# A nanobody against antibiotic biosynthesis monooxygenase

The target was antibiotic biosynthesis monooxygenase from a Hydrogenedentes bacterium.

Target sequence: MISVIAKIPLQEGKADEFTEAFKEVAKGVATEEGNFLYSLNFSKKEPDLAVIMERYQDKEALGVHSESDHYKAFGPRIKDLVAGPPEVVIMKEIIVA

Starting nanobody, numbered sequentially along the chain: QVQLVESGGGSVQAGGSLRLSCAASGSISNLLTVGWFRQAPGKEREGVAALIRLIGFTYYADSVKGRFTVSLDNAKNTVYLQMNSLKPEDTALYYCAADYLEEDSGGNAFSVDYWGQGTQVTVSA

Predicted structure:
């Protein structure tokens, strides 16, 4: 199992617009057999930092996600919302309760 | 082990152009993110431009939008930074950086960061 954290700094006041774009990609991700989590999160401390938490079966499932039509459509919708370079970390799951 | 080698730095007068290159040794199919950072004397390192392939997105810092272009040549496994209309404020050490998807001997996948050693860009008034 693979966990992904994506941190995407947004331009001030763009969280709602980002959330609408995320809802659309999330509908497509729900059809991916190898995805087990795809959530969008904001904290009160950093209201303009989008945090996406993801879980995948393996590297093949991550590849299906990255090459999907719904994911390819996501980038263009958010390109003008981003304020800084996204940080993406891919990790092996060691222990899951 | 991925290696990143920058080239194309140098001195130029304000208004001029430079093209930076970053030759990468890693497999293009495993490249997640690649881009350019810079650090001027006495300042914190900042992101300049990046290709975030996982989301199909190209990032530019506000200070370089419209002047700089990042691109990737898949066949040469080389990322470029085209810098036009250069200003003295662009003077910095420029670093190439990339994240790759790697696997351990147990078949687990995870991301790993690599950095180049940097190339100096100096823009005179």
């Amino acid at each position: 199992m693979i966990s992904v954290i994506a941190k995407i700094p947004l331009q001030e006041g763009k969280a709602d617009e980002f959330t609408e774009a995320f809802k659309e990609v999330a509908k497509g991700v729900a059809t991916e057999e190898g995805n087990f989590l795809y959530s969008l999160n904001f904290s009160k401390k950093e209201p303009d930092l989008a945090v996406i938490m993801e879980r995948y079966q393996d590297k093949e499932a991550l590849g299906v996600h990255s090459e999907s039509d719904h994911y390819k459509a996501f980038g263009p919708r958010i390109k003008d919302l981003v304020a800084g370079p996204p940080e993406v970390v891919i990790m092996k799951e060691i222990i899951v309760a | 082990q991925v290696q990143l080698v920058e080239s194309g730095g140098g001195s130029v007068q304000a208004g001029g152009s430079l093209r930076l290159s970053c030759a990468a040794s890693g497999s293009i199919s495993n490249l997640l993110t690649v881009g350019w950072f810079r650090q001027a004397p006495g300042k914190e390192r900042e992101g300049v431009a990046a290709l975030i392939r996982l989301i199909g997105f190209t990032y530019y810092a506000d200070s370089v939008k419209g002047r700089f272009t990042v691109s990737l040549d898949n066949a040469k496994n080389t990322v470029y930074l085209q810098m036009n209309s250069l200003k003295p404020e662009d003077t910095a050490l420029y670093y190439c950086a990339a994240d790759y998807l790697e696997e351990d001997s147990g078949g687990n996948a995870f991301s790993v960061d690599y950095w180049g050693q940097g190339t100096q860009v100096t823009v005179s008034a």

All structures and binding outcomes described here were computational predictions, and none came from an assay.

## CDR2 and the target's nonpolar patch

The first variant changed I to F at position 55 in CDR2, where isoleucine had touched target Y71 and P86 and made a backbone hydrogen bond to Y71. Following this mutation, the complex showed greatly improved predicted binding. F55 gave up the hydrogen bond but settled among target I8, Y71, F74, I78, P86 and V88, probably filling a hydrophobic pocket more completely. Binder F57 also reached target G75 and I78, and binder F37 met target P85. The mutation was carried forward.

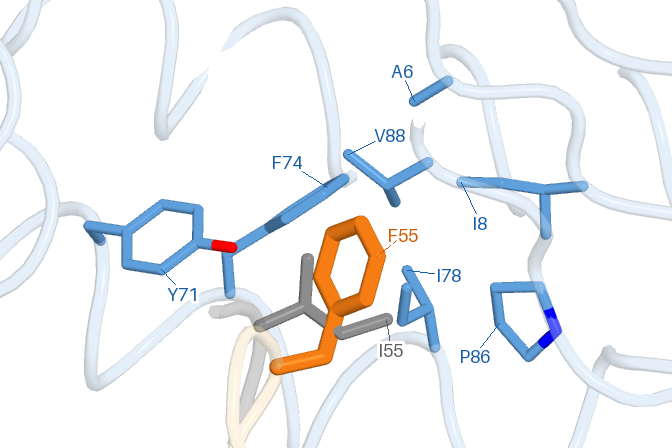
I to F at position 55, with the old side chain gray, the new one orange, and target residues including I8, Y71 and F74 blue. Throughout, dashed lines are the polar contacts of just the one model drawn; only those that persist from model to model count as bonds in the text.

Next came F to V at position 55, replacing the ring in that pocket. The variant lost much of its predicted affinity relative to the best design so far. No reliable bound arrangement emerged, and valine was probably too small to fill the space.

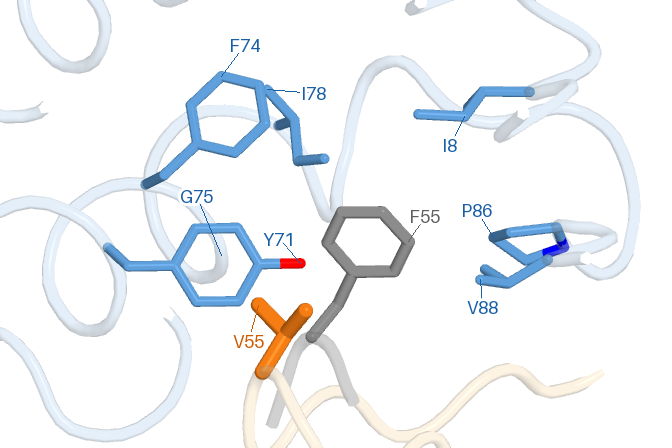
F to V at position 55, with target I8, Y71, F74 and I78.

Binder Y59, also in CDR2, lay against target loop residues V82, G84 and P85. When we introduced Y to S at position 59, we saw much looser modelled binding. The nanobody could not be placed with confidence, suggesting that it depended on the broad ring covering this loop.

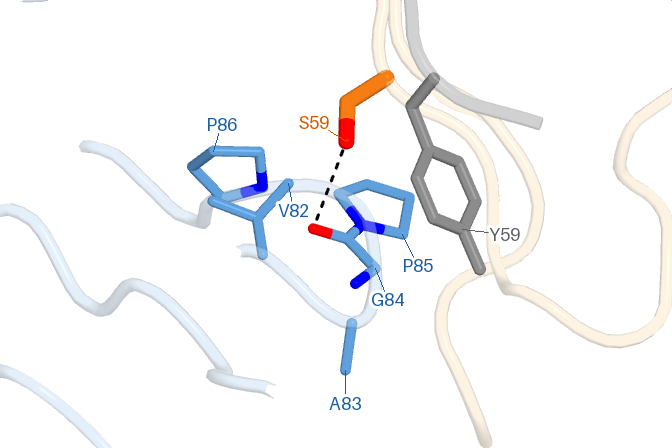
Y to S at position 59, with the target loop from V82 to P86.

## CDR3 near target K59 and I90

The mutation A to E at position 109 replaced a CDR3 alanine that touched target K59. Placed in the best design so far, it seemed highly unfavorable to predicted binding. E109 still touched that lysine but formed no salt bridge. Binder E103 lost target K59, binder F55 lost target V88, and the salt bridge from binder D104 to target K92 disappeared. Another negative charge may have unsettled an already acidic loop.

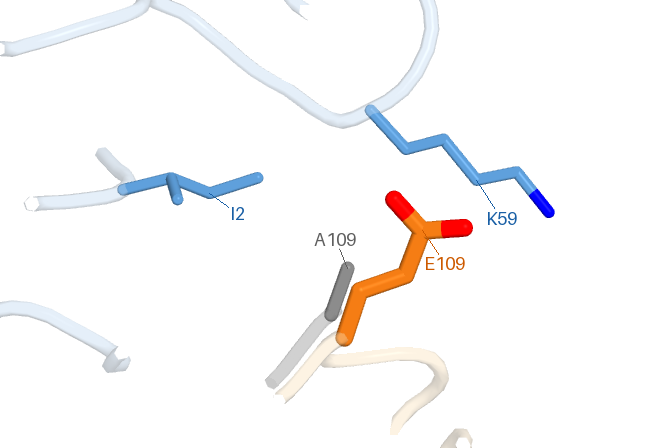
A to E at position 109, with target I2 and K59.

Binder L101 rested on target I90. Weaker binding was computed for L to T at position 101. Threonine only grazed I90, and binder F55 lost target V88, although binder I52 and Y59 gained contacts with target P85 and A83, respectively. The shorter, more polar side chain probably covered the target's isoleucine less well.

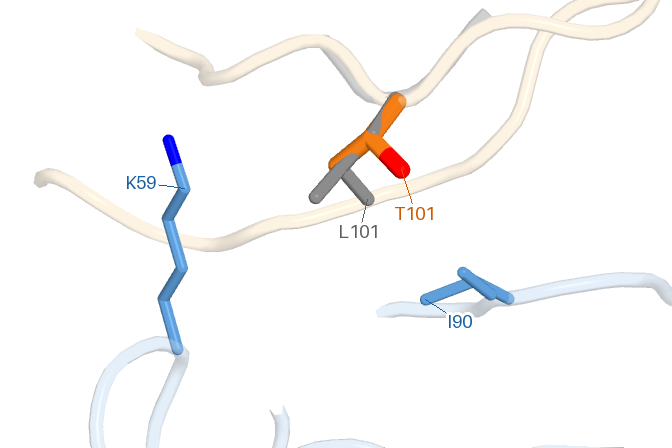
L to T at position 101, with target K59 and I90.

## The pocket beside target Y71

The next variant changed F to W at position 55, where phenylalanine contacted target I8, Y71, F74, I78, P86 and V88. Following the mutation, the complex showed impaired predicted binding. Tryptophan reached target A6 and hydrogen-bonded to Y71 but lost F74, while binder F57 lost target P86. The pocket apparently suited phenylalanine's shape better than either this larger ring or the smaller isoleucine and valine, and F55 stayed.

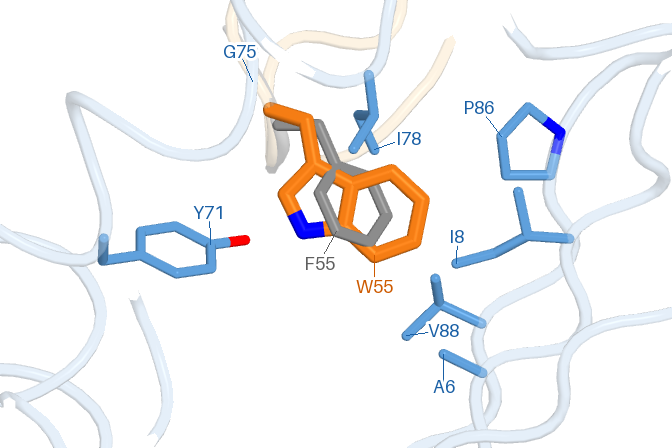
F to W at position 55, with target A6, I8, Y71 and I78.

## CDR3 along the target strand

Binder S111 lay against target I90, pairing with it backbone to backbone and also hydrogen-bonding to its backbone through the serine hydroxyl. The variant with S to Y at position 111 suffered a large loss of predicted affinity. It gave no dependable model of the complex. Tyrosine's bulky ring probably could not put a hydroxyl where serine had held one.

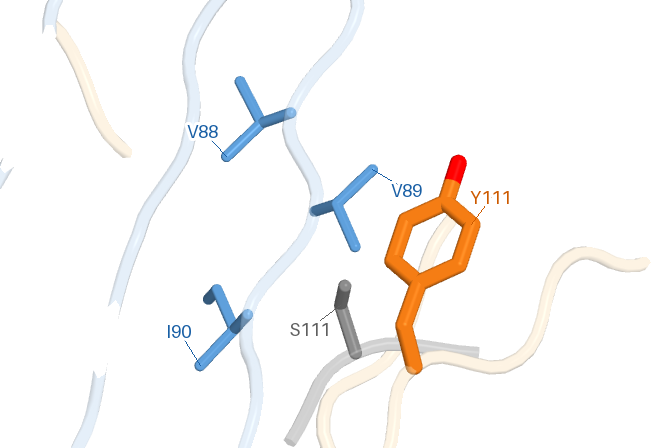
S to Y at position 111, with target V88, V89 and I90.

When we introduced S to V at position 111, replacing the same serine against target I90, we saw far looser predicted binding. The bound position was again uncertain. Valine lacked the hydroxyl, and its branching may also have crowded the paired backbones.

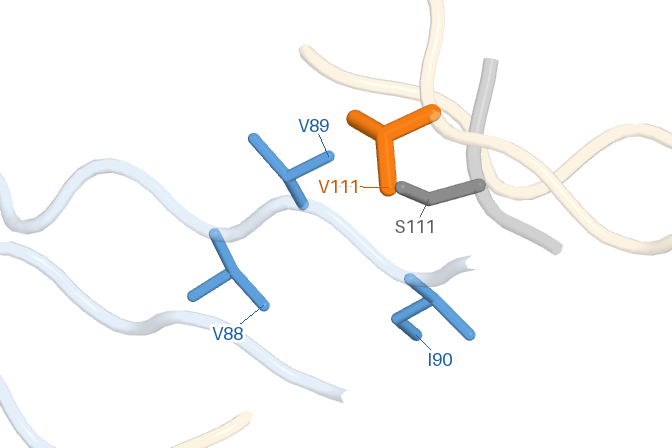
S to V at position 111, with target V88, V89 and I90.

The neighboring mutation, V to Y at position 112, altered a residue with no lasting target contact. In the best design so far, it seemed inconsequential for computed binding and was not kept. Tyrosine did not engage the target either, which probably explained the tolerance. Elsewhere, binder Y59 gained target A83 and binder F55 lost target V88.

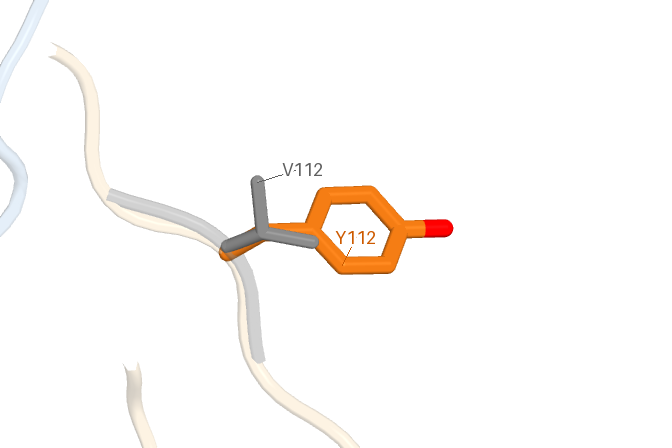
V to Y at position 112, with no target residue close enough to draw.

## The target loop around G84

The mutation Y to V at position 59 removed the ring lying on target V82, G84 and P85. Much weaker binding was computed for it. Valine kept V82 and G84 but missed P85, which binder A50 now touched. Binder F55 and F57 also lost target V88 and P86, respectively. Hydrophobic character without tyrosine's reach appeared insufficient.

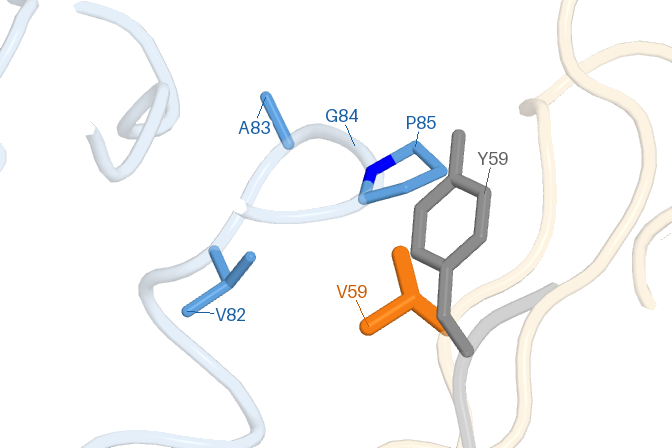
Y to V at position 59, with target V82, A83, G84 and P85.

## CDR3 positions 109 and 111

Next was A to T at position 109, where alanine touched target K59. Following this mutation, predicted binding was essentially unchanged, and alanine was retained. Threonine contacted target I2 instead, and the salt bridge from binder D104 to target K92 was lost. That bridge therefore looked dispensable, and glutamate's earlier cost more likely arose from its charge or length.

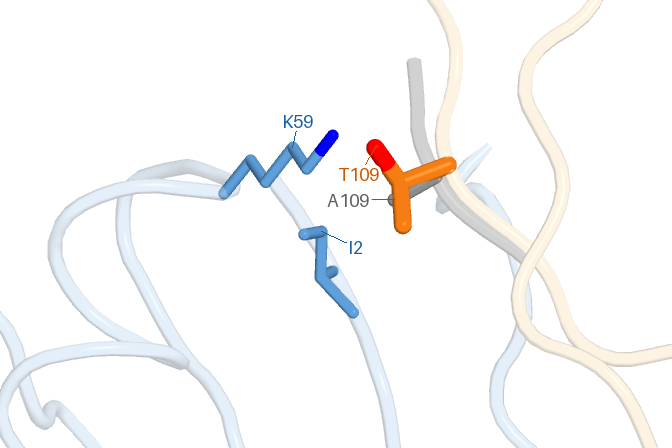
A to T at position 109, with target I2 and K59.

The mutation S to A at position 111 removed only the hydroxyl that bonded to the backbone of target I90. The variant lost much of its modelled affinity and had no well-defined binding arrangement. Since alanine added no bulk, the missing side-chain hydrogen bond became the simplest explanation for all the results at this position.

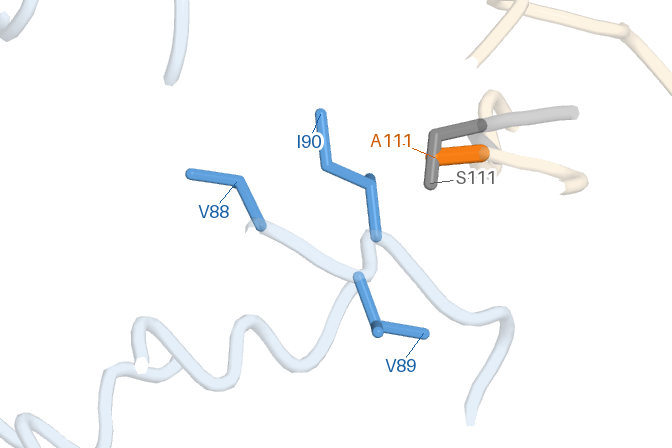
S to A at position 111, with target V88, V89 and I90.

## CDR1 and the target prolines

Binder T33 in CDR1 had no persistent contact with the target. When we introduced T to Q at position 33, we saw tighter predicted binding. Glutamine hydrogen-bonded to the backbone of target P86, probably because its longer side chain spanned a gap that threonine could not. Binder I52 gained target P85, and binder Y59 touched target A83 and bonded to its backbone, while binder F55 and F57 lost target V88 and P86, respectively. Q33 joined F55 in the best design so far.

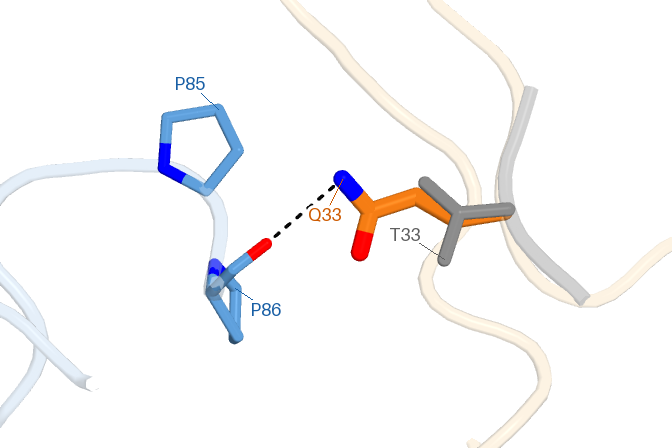
T to Q at position 33, with target P85 and P86.

## Aromatic side chains of CDR3 and CDR2

The mutation F to P at position 110 replaced a ring that only brushed target I90 and M91. In the best design so far, it seemed strongly unfavorable to predicted binding. Proline kept a faint contact with I90, but binder E103 and A109 both lost target K59. Its constrained backbone may have distorted CDR3 next to S111, although loss of the ring's support for the loop was also possible.

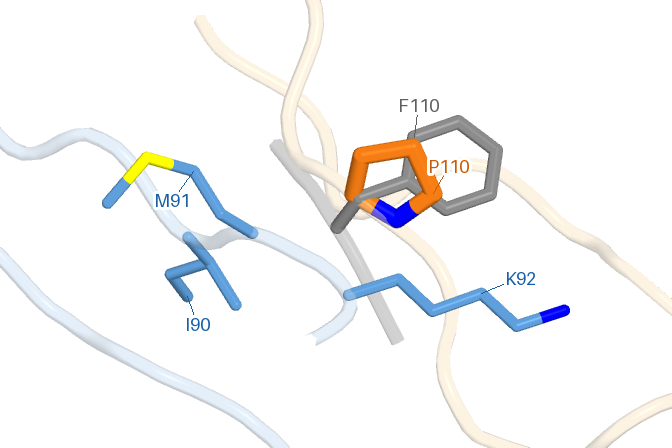
F to P at position 110, with target I90, M91 and K92.

Binder F57 covered target helix residues G75, I78 and K79, along with V82. Far weaker binding was computed for F to M at position 57. Methionine held only K79 and V82. Binder F55 regained target V88, but binder F37 lost target P85, and binder Y59 lost target V82 and its bond to A83. A flexible chain was probably a poor substitute for a flat ring against this helix.

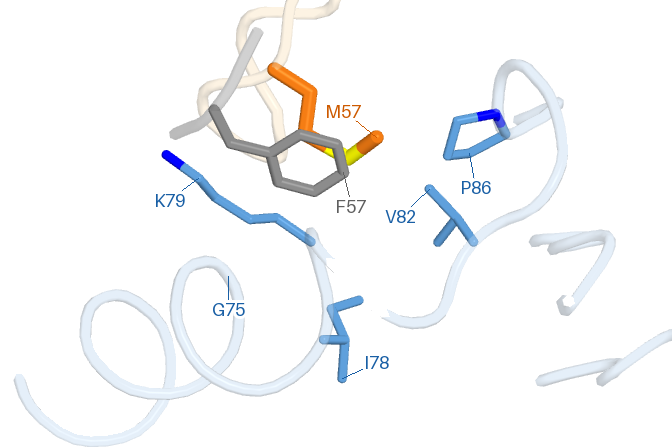
F to M at position 57, with target G75, I78, K79 and V82.

The mutation Y to N at position 59 replaced a tyrosine that by now spanned target V82 through P85 and bonded to the A83 backbone. Following it, the complex showed severely impaired predicted binding. Asparagine touched only G84, and binder F37 lost target P85. Like serine and valine, it seemed too small to cover the loop.

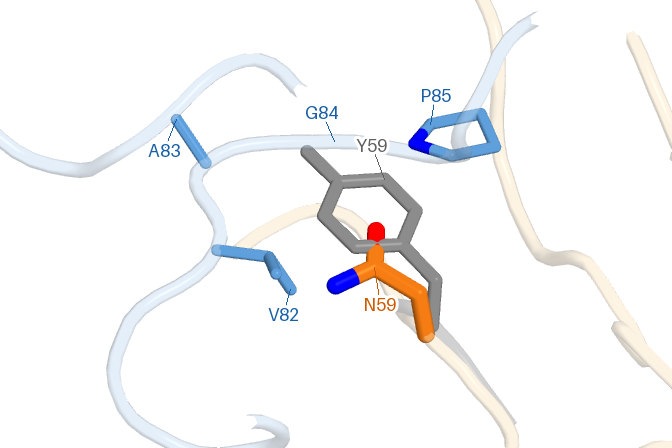
Y to N at position 59, with target V82, A83, G84 and P85.

## Acidic side chains of CDR3

Binder E103 lay against target K59 and formed a salt bridge with it. The variant with E to D at position 103 kept about the same predicted affinity and was not adopted. Aspartate preserved both interactions, suggesting that the flexible lysine could accommodate either length of acid.

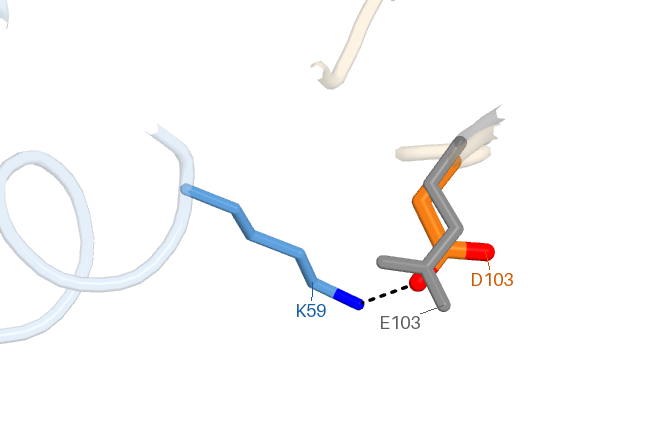
E to D at position 103, with target K59.

Binder D99 made only marginal contact with target V88. When we introduced D to L at position 99, we saw tighter computed binding. Leucine packed against V88, with no contact changes elsewhere. A nonpolar side chain probably suited this valine better than a carboxylate, which is costly to remove from water. The mutation was kept.

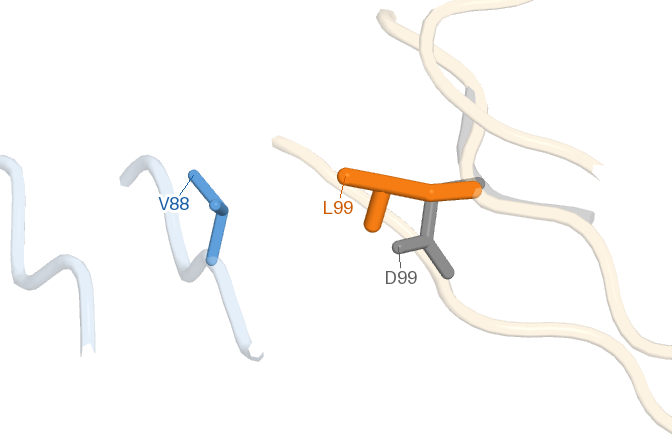
D to L at position 99, with target V88.

## The whole interface

The best design overall combined T to Q at position 33, I to F at position 55 and D to L at position 99. Its predicted binding was far better than that of the starting nanobody, and its interface was modelled with confidence.

Final sequence: QVQLVESGGGSVQAGGSLRLSCAASGSISNLLQVGWFRQAPGKEREGVAALIRLFGFTYYADSVKGRFTVSLDNAKNTVYLQMNSLKPEDTALYYCAALYLEEDSGGNAFSVDYWGQGTQVTVSA

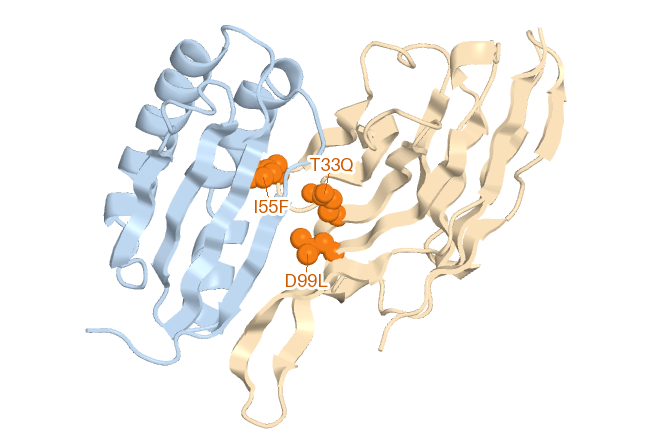
The final complex, with the target pale blue, the binder pale orange, and side chains that differ from the start as orange spheres.

The predictions favored an aromatic CDR2, with F55 in the pocket around target Y71, F57 against the target helix and Y59 across the loop from target V82 to P85. Along the target strand, they favored leucines at binder positions 99 and 101 to cover target V88 and I90, and serine at 111 to bond with the backbone. Glutamine was preferred at binder position 33, where it reached the backbone of target P86. Either acid served at 103, and threonine at 109 and tyrosine at 112 were tolerated.

The predictions argued against smaller or nonaromatic residues at binder positions 55, 57 and 59, tryptophan at 55, threonine at 101, glutamate at 109, proline at 110 and every replacement tried for S111.